# Nanobody mutations at the interface with an archease domain-containing protein

## The starting design

The starting design is a 120-residue nanobody (VHH) modelled against an archease domain-containing protein from an Acidobacteriota bacterium. All structures and binding outcomes described here are computed rather than measured.

Target sequence: MYQFFDHTGEELFDSEAQALTDTLTDRTAVREVEQAAVSLQASSLEDLLVEWLNELVYRFEVHQWLTAGTALKIAGDTAGWRLDGTIAGERFDPARHPARVLVKSATYHGLSVTETPDGWRARIIFDI

Starting binder sequence: QVQLQESGGGLVQAGGSLRLSCAASGRTDSINMMAWFRQTPGKEREFVAAIVFSLDVTLYADSVKGRLTISRGNAKNTVSLQMNVLKPDDTAVYYCAAGPRSRPDEMDYWGQGTQVTVSS

Folding the sequences together gives this model.
């Protein structure tokens, strides 16, 4: 975690989506040819991040969707946090997208560290 | 116990700027979120902006994006709210709040508030 960077929530969520795509395949090979809407909410920001990553994992598992870009808005109120926006990407194509590592899920107690054939990848682990 | 002290409120003309500060003291080692809320008479408090320390991120209400910026202050356990291009609708008592989680509905500690008045 970088102490001297102040990131917006949208920047963090986009960065985590890019990291997820790069874990699944070569993210530079994923094109922004299709768009889809996304809407999520949670009481805590950590729960929202878990919901966000699990939604992207679900879309990959069920619809073979790979996320290349995001346009997100995260807004807070006294009840919690909402994420609304669009994701841009394409369907997985084995001819263009190398298969790397399957990601099972993000957990309630934090994001998991995923080891790949080419090395170690870490996700943010959250303590509450 | 955690004590929060706001400073920096006052009267400003529309289009002007103010910088609010909030310093936390006491047993601050469990604080994960510091936030600003505001309240006008007769209305409920509304969320303005927050820093979540565990994730090192800032978050905002829709109504203030692009005009208000929350940041860490110079001293440990201090946050600031830079308020630019102020509008009469920004007139309110601004409260600093702190809590152990990134949940706006679980803010355990509140300051006394500082008045911001934006004249047209």

Residues are numbered sequentially along each chain, not by an antibody scheme.

The binder's CDR2 lies along target residues H7 to L12 and reaches the helical residues L45 and E46. CDR3 runs between the target's S43 to E46 segment and its T78 to W81 segment. CDR1 contacts target E46 and W81, while framework residues meet the strand carrying target K73, I74 and G76.

Each variant adds one mutation to the current lead, initially the starting design, and is compared with that lead.

## S102N

Consider S102N, in CDR3. Relative to the current lead, the predicted affinity is sharply lowered. Binder S102 hydrogen-bonds to the backbone of target L45 through both its own backbone and its hydroxyl, and also bonds to target E46 and W81. With asparagine, no reliable binding arrangement emerges, so there are no new contacts to compare. The longer amide probably cannot fit where the small hydroxyl sits.

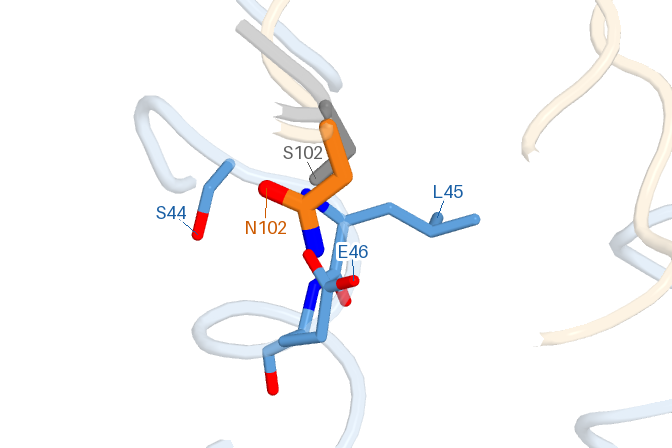
S102N laid onto the earlier design's pose near target S44, L45 and E46, with the old side chain in gray, the new one in orange and target residues in blue. In every panel, a dashed line is a polar contact in that particular model; some don't hold up in repeat predictions, and the text doesn't count them.

## D105G

If D105G is engineered into CDR3, the target is predicted to find the binder a tighter partner. Binder D105 shares a backbone hydrogen bond with target T78, whereas glycine only grazes D77 and T78. Nearby, binder R103 gains a salt bridge to target D47 and binder P104 reaches target D77. Binder L59 also meets target G9, although framework contacts with target G76, D77 and T78 are lost.

Glycine may let the loop settle more comfortably, and removing a negative charge near target D77 could also help. This variant becomes the current lead.

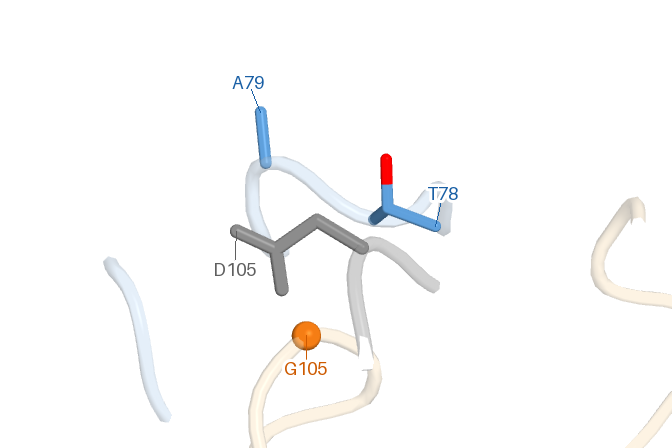
D105G with target T78 and A79.

## S30D

If S30D is made in CDR1, the binder is expected to bind about equally well. Binder S30 only brushes target W120, and aspartate makes no persistent contact. Elsewhere, binder V57 gains contact with target H7, and the salt bridge from binder R103 to target D47 disappears. Position 30 appears peripheral enough to tolerate a charge, and the mutation is not carried forward.

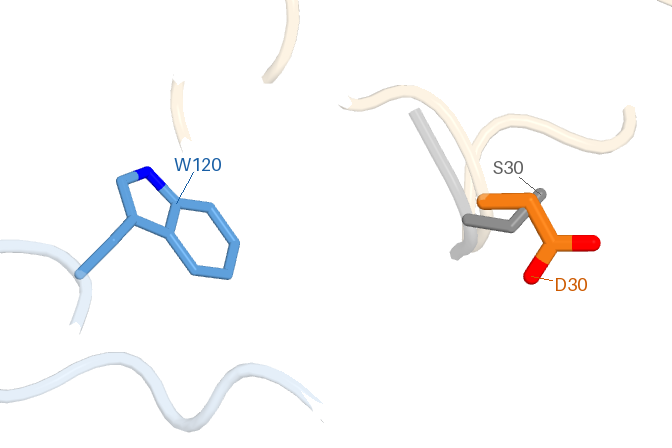
S30D with target W120.

## N32G

The N32G variant, also in CDR1, is predicted to be a severely impaired binder. The amide of binder N32 hydrogen-bonds to target E46. Glycine has no side chain to offer that carboxylate and keeps no lasting contact, and the binder shifts on the target. This suggests that the asparagine helps hold the binder in position, though added loop flexibility may contribute to the loss.

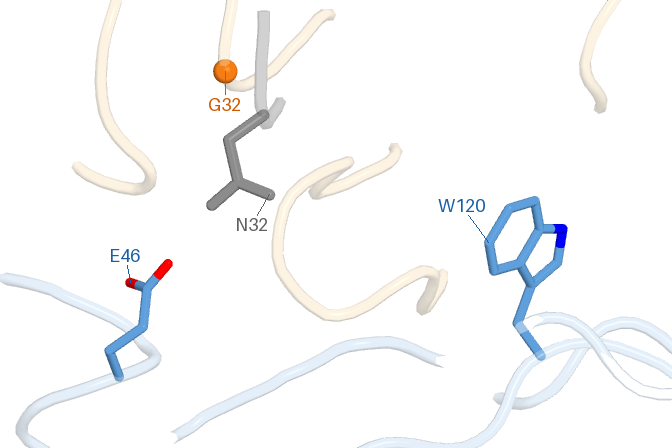
N32G with target E46 and W120.

## A50V

Versus the current lead, A50V binds far worse in the prediction. Binder A50, at the start of CDR2, makes only marginal contact with target W81, and the valine variant has no well-defined placement on the target. Light contact need not mean spare room: binder M33, F47 and L59 also gather around this tryptophan, and a branched side chain may crowd them.

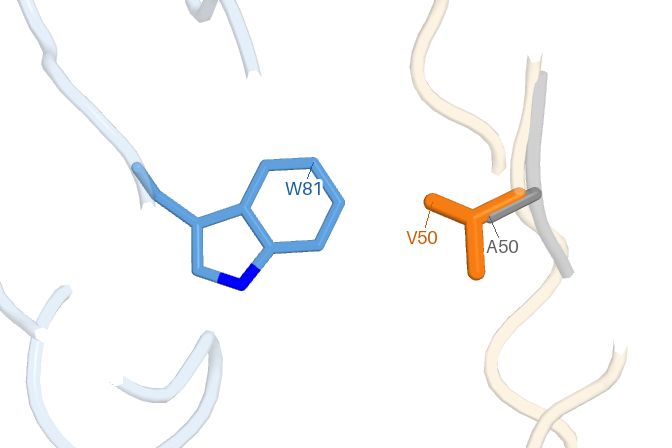
A50V laid onto the earlier design's pose, with target W81.

## L59V

Consider L59V, in CDR2. The predicted affinity is raised relative to the current lead. Binder L59 lies against target G9, L45, I74 and W81, while the shorter valine keeps only I74 and W81. The salt bridge between binder R103 and target D47 is also lost.

These contact losses do not explain the gain. One possibility is that valine, which favors extended backbones, suits this stretch of the binder while still covering the hydrophobic strand residues. The current lead now carries D105G and L59V.

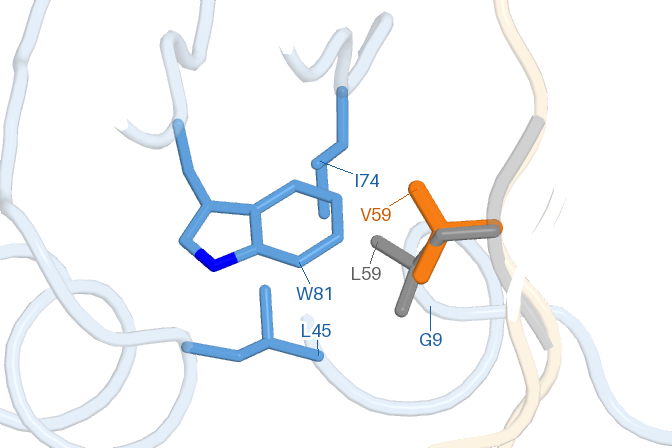
L59V with target G9, L45, I74 and W81.

## A50F

If A50F is introduced, the target is expected to find the binder a much looser partner. The light contact between binder A50 and target W81 gives way to a model in which the binder cannot be placed with confidence. An aromatic ring could in principle stack against tryptophan, but both valine and phenylalanine fare badly here, which points to a shortage of space.

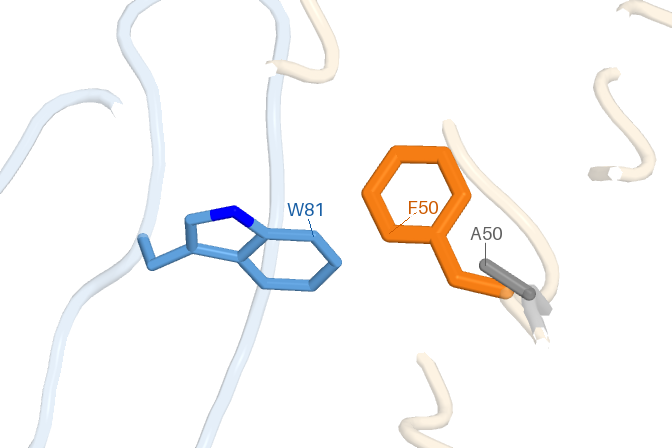
A50F laid onto the earlier design's pose, with target W81.

## S102T

If S102T is made, the binder is predicted to bind much worse. Threonine keeps serine's side-chain hydrogen bonds to target E46 and the L45 backbone, along with the bond to W81, and presses against E46. However, the backbone-to-backbone bond with L45 is lost. Binder N32 and S54 also lose their hydrogen bonds to E46, and binder L55 loses contact with it. New interactions from binder R103 to target S43 and D47 do not compensate.

The added methyl group seems to disturb the arrangement around E46. Together with S102N, this suggests that the site needs serine's small size as well as its polarity.

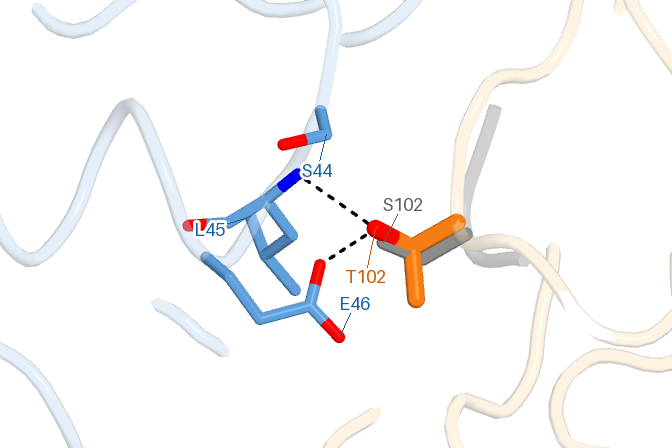
S102T with target S44, L45 and E46, with the old binder laid onto the new pose.

## T58Y

For T58Y, in CDR2, the computed verdict is an impaired binder. Binder T58 pairs its backbone with target H7 and G9, and its hydroxyl also bonds to the H7 backbone. Tyrosine preserves the backbone pairing and rests against target D6, but gives up the side-chain hydrogen bond. Its hydroxyl is probably too far from the main chain to substitute, and the new contact appears to be worth less.

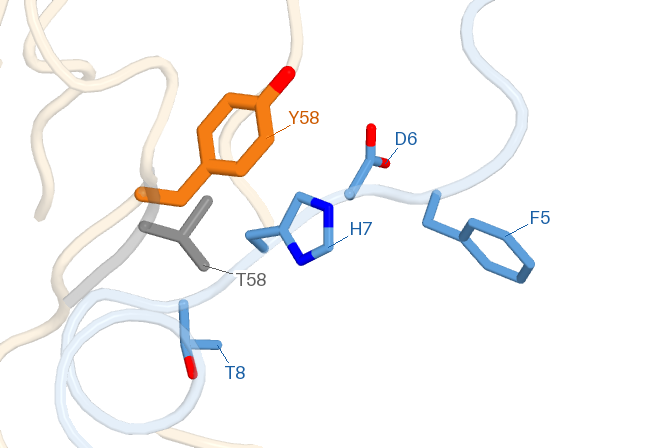
T58Y with target F5, D6, H7 and T8.

## L55A

Against the current lead, L55A is predicted to bind far more weakly. Binder L55, in CDR2, nestles among target L12, L45, E46 and Y108. With alanine, the prediction yields no dependable arrangement of the complex. A methyl group presumably leaves this largely hydrophobic site underfilled, removing an anchor for the loop.

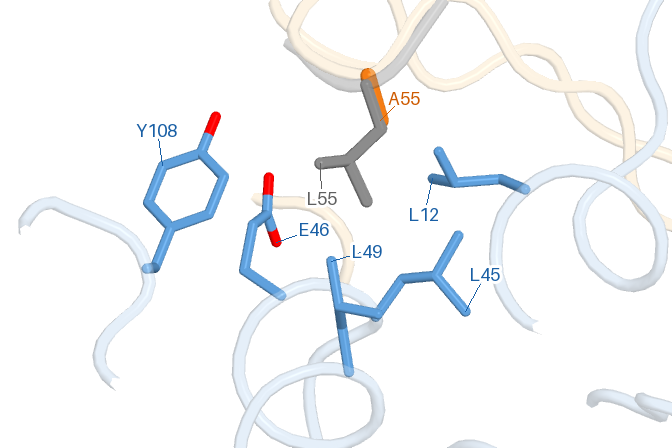
L55A laid onto the earlier design's pose, with target L12, L45, E46, L49 and Y108.

## L55Y

Consider L55Y at the same position. The modelled affinity is greatly lowered relative to the current lead. Tyrosine retains target L12, L45 and E46 but exchanges Y108 for A122. Binder N32 and S54 lose their hydrogen bonds to target E46, and binder V57 loses target T8. Added contacts from binder F47, V59 and Y60 to target D77, A75 and G76, respectively, do not offset this.

The larger ring may push CDR2 out of alignment. With alanine also disfavored, the site appears matched to leucine's size and shape.

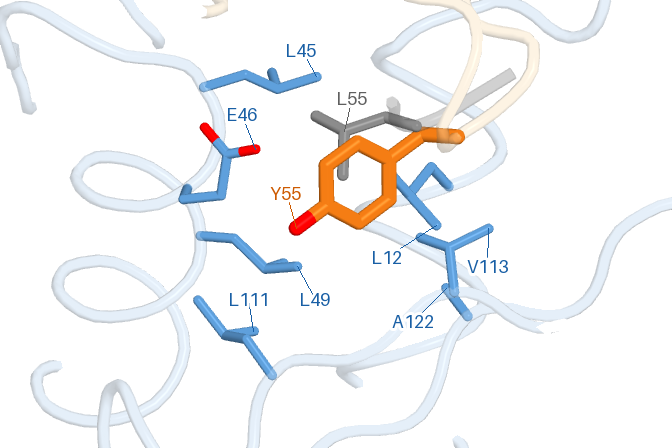
L55Y with target L12, L45, E46, L49, L111, V113 and A122.

## G105V

If G105V is built into CDR3, the target is predicted to find the binder a far looser partner. Where glycine only skims target D77 and T78, valine restores the backbone hydrogen bond to T78 seen with aspartate. Meanwhile, binder S102 loses its backbone pairing with target L45, and binder V59 moves from target I74 to L45. Binder F47 and D56 gain contacts with target D77 and F4, respectively.

Both residues that form the T78 bond fare worse than glycine. Because valine is uncharged, charge alone cannot account for this, and the loop more likely benefits from glycine's flexibility or lack of bulk.

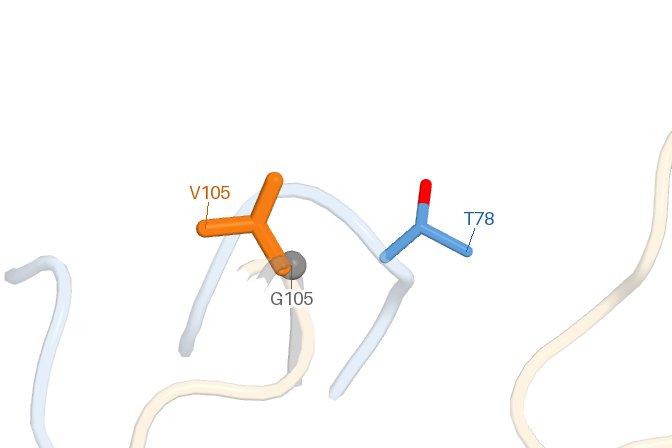
G105V with target T78, with the old binder laid onto the new pose.

## R103H

If R103H is made in CDR3, the binder is expected to bind better. Binder R103 lies along target S43 and S44. Histidine keeps S43, leaves S44 and meets A79 and G80 in the loop preceding W81. Binder P104 gains contact with target G76, and binder D62 sits more closely against target K73.

The compact ring may fit between the two target loops better than a long, flexible arginine. R103H joins D105G and L59V in the current lead.

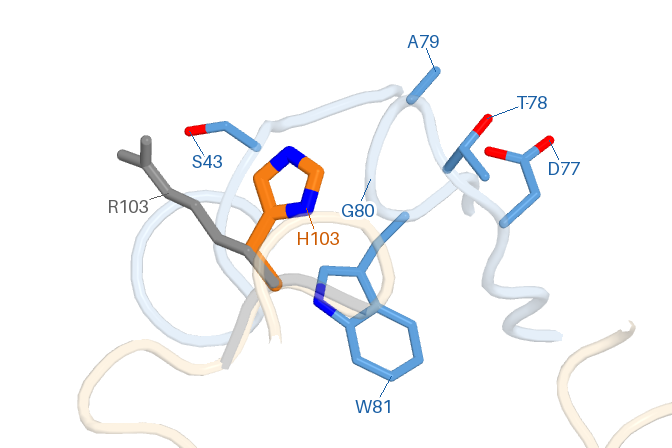
R103H with target S43, D77, T78, A79, G80 and W81, with the old binder laid onto the new pose.

## N32R

The N32R variant is predicted to be an impaired binder. Arginine might seem a natural partner for target E46, but it makes only glancing contact and loses the hydrogen bond that binder N32 provides. A new bond from the backbone of binder I31 to target W120 does not make up the difference. As with N32G, the loss accompanies a broken bond to E46, suggesting that a well-placed donor matters more here than opposite charge.

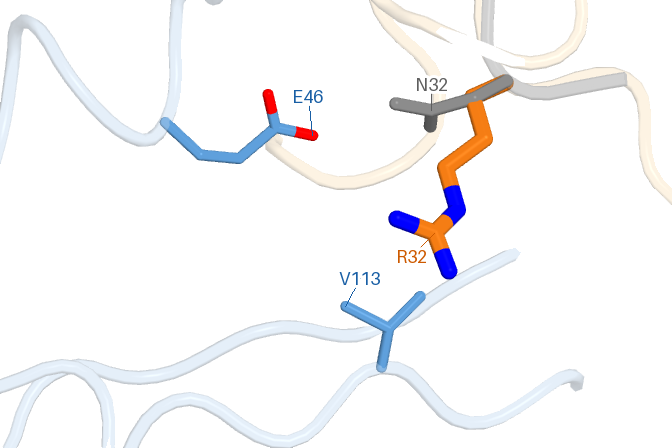
N32R with target E46 and V113.

## V57H

Compared with the current lead, V57H is computed to bind far worse. Binder V57, in CDR2, sits against target H7, T8, G9 and L12, and the histidine variant has no trustworthy modelled position. A larger, more polar ring probably fits poorly against this close-lying stretch and may disrupt the neighboring backbone pairing of binder T58.

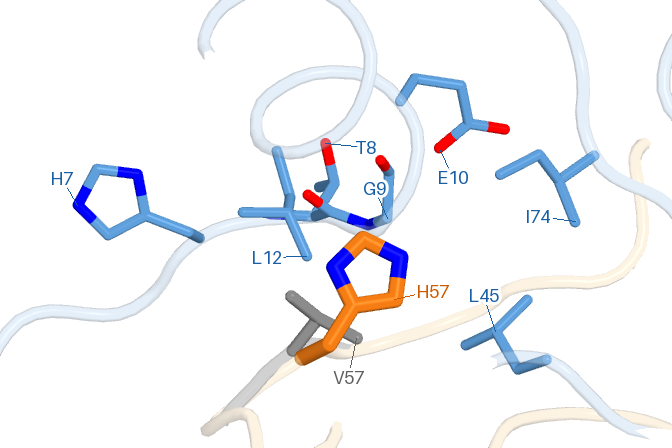
V57H laid onto the earlier design's pose, with target H7, T8, G9, E10, L12, L45 and I74.

## The final design

The best design overall carries L59V, R103H and D105G. It is predicted to bind far better than the starting design, and its interface is modelled with confidence.

Final binder sequence: QVQLQESGGGLVQAGGSLRLSCAASGRTDSINMMAWFRQTPGKEREFVAAIVFSLDVTVYADSVKGRLTISRGNAKNTVSLQMNVLKPDDTAVYYCAAGPRSHPGEMDYWGQGTQVTVSS

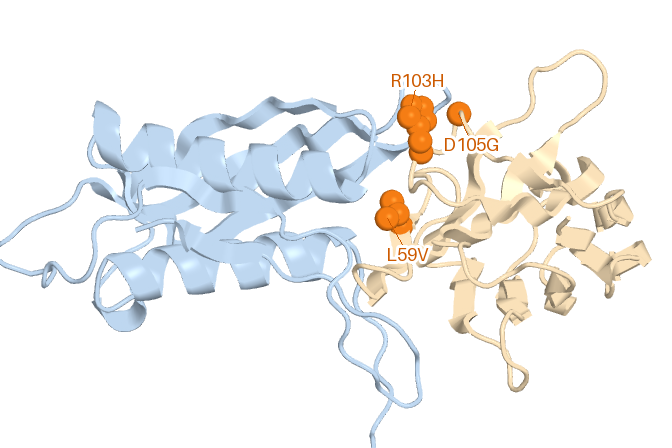
The whole final complex, with the target in pale blue, the binder in pale orange and the side chains that differ from the start as orange spheres.

## What the predictions favor for this target

The predictions favor short, precisely placed hydrogen-bond donors around target E46, supplied by binder N32, S54 and S102. Serine at 102 also bonds to the target's L45 backbone, and even threonine appears too large there.

Hydrophobic contacts are favored when they fit closely. Binder L55 and V57 cover target L12 and its surroundings, V52 meets L45, and V59 spans I74 and W81. Binder M33, F47 and P104 also surround W81, beside which position 50 is best left as alanine. Threonine at 58 suits the backbone pairing with target H7 and G9, and binder D62 supplies a salt bridge to target K73.

In CDR3, the predictions prefer histidine at 103, against target S43, A79 and G80, and glycine at 105. They argue against added bulk at binder positions 50, 55, 57, 58, 102 and 105, against shrinking L55, and against trading the hydrogen bonds to target E46 for contacts elsewhere.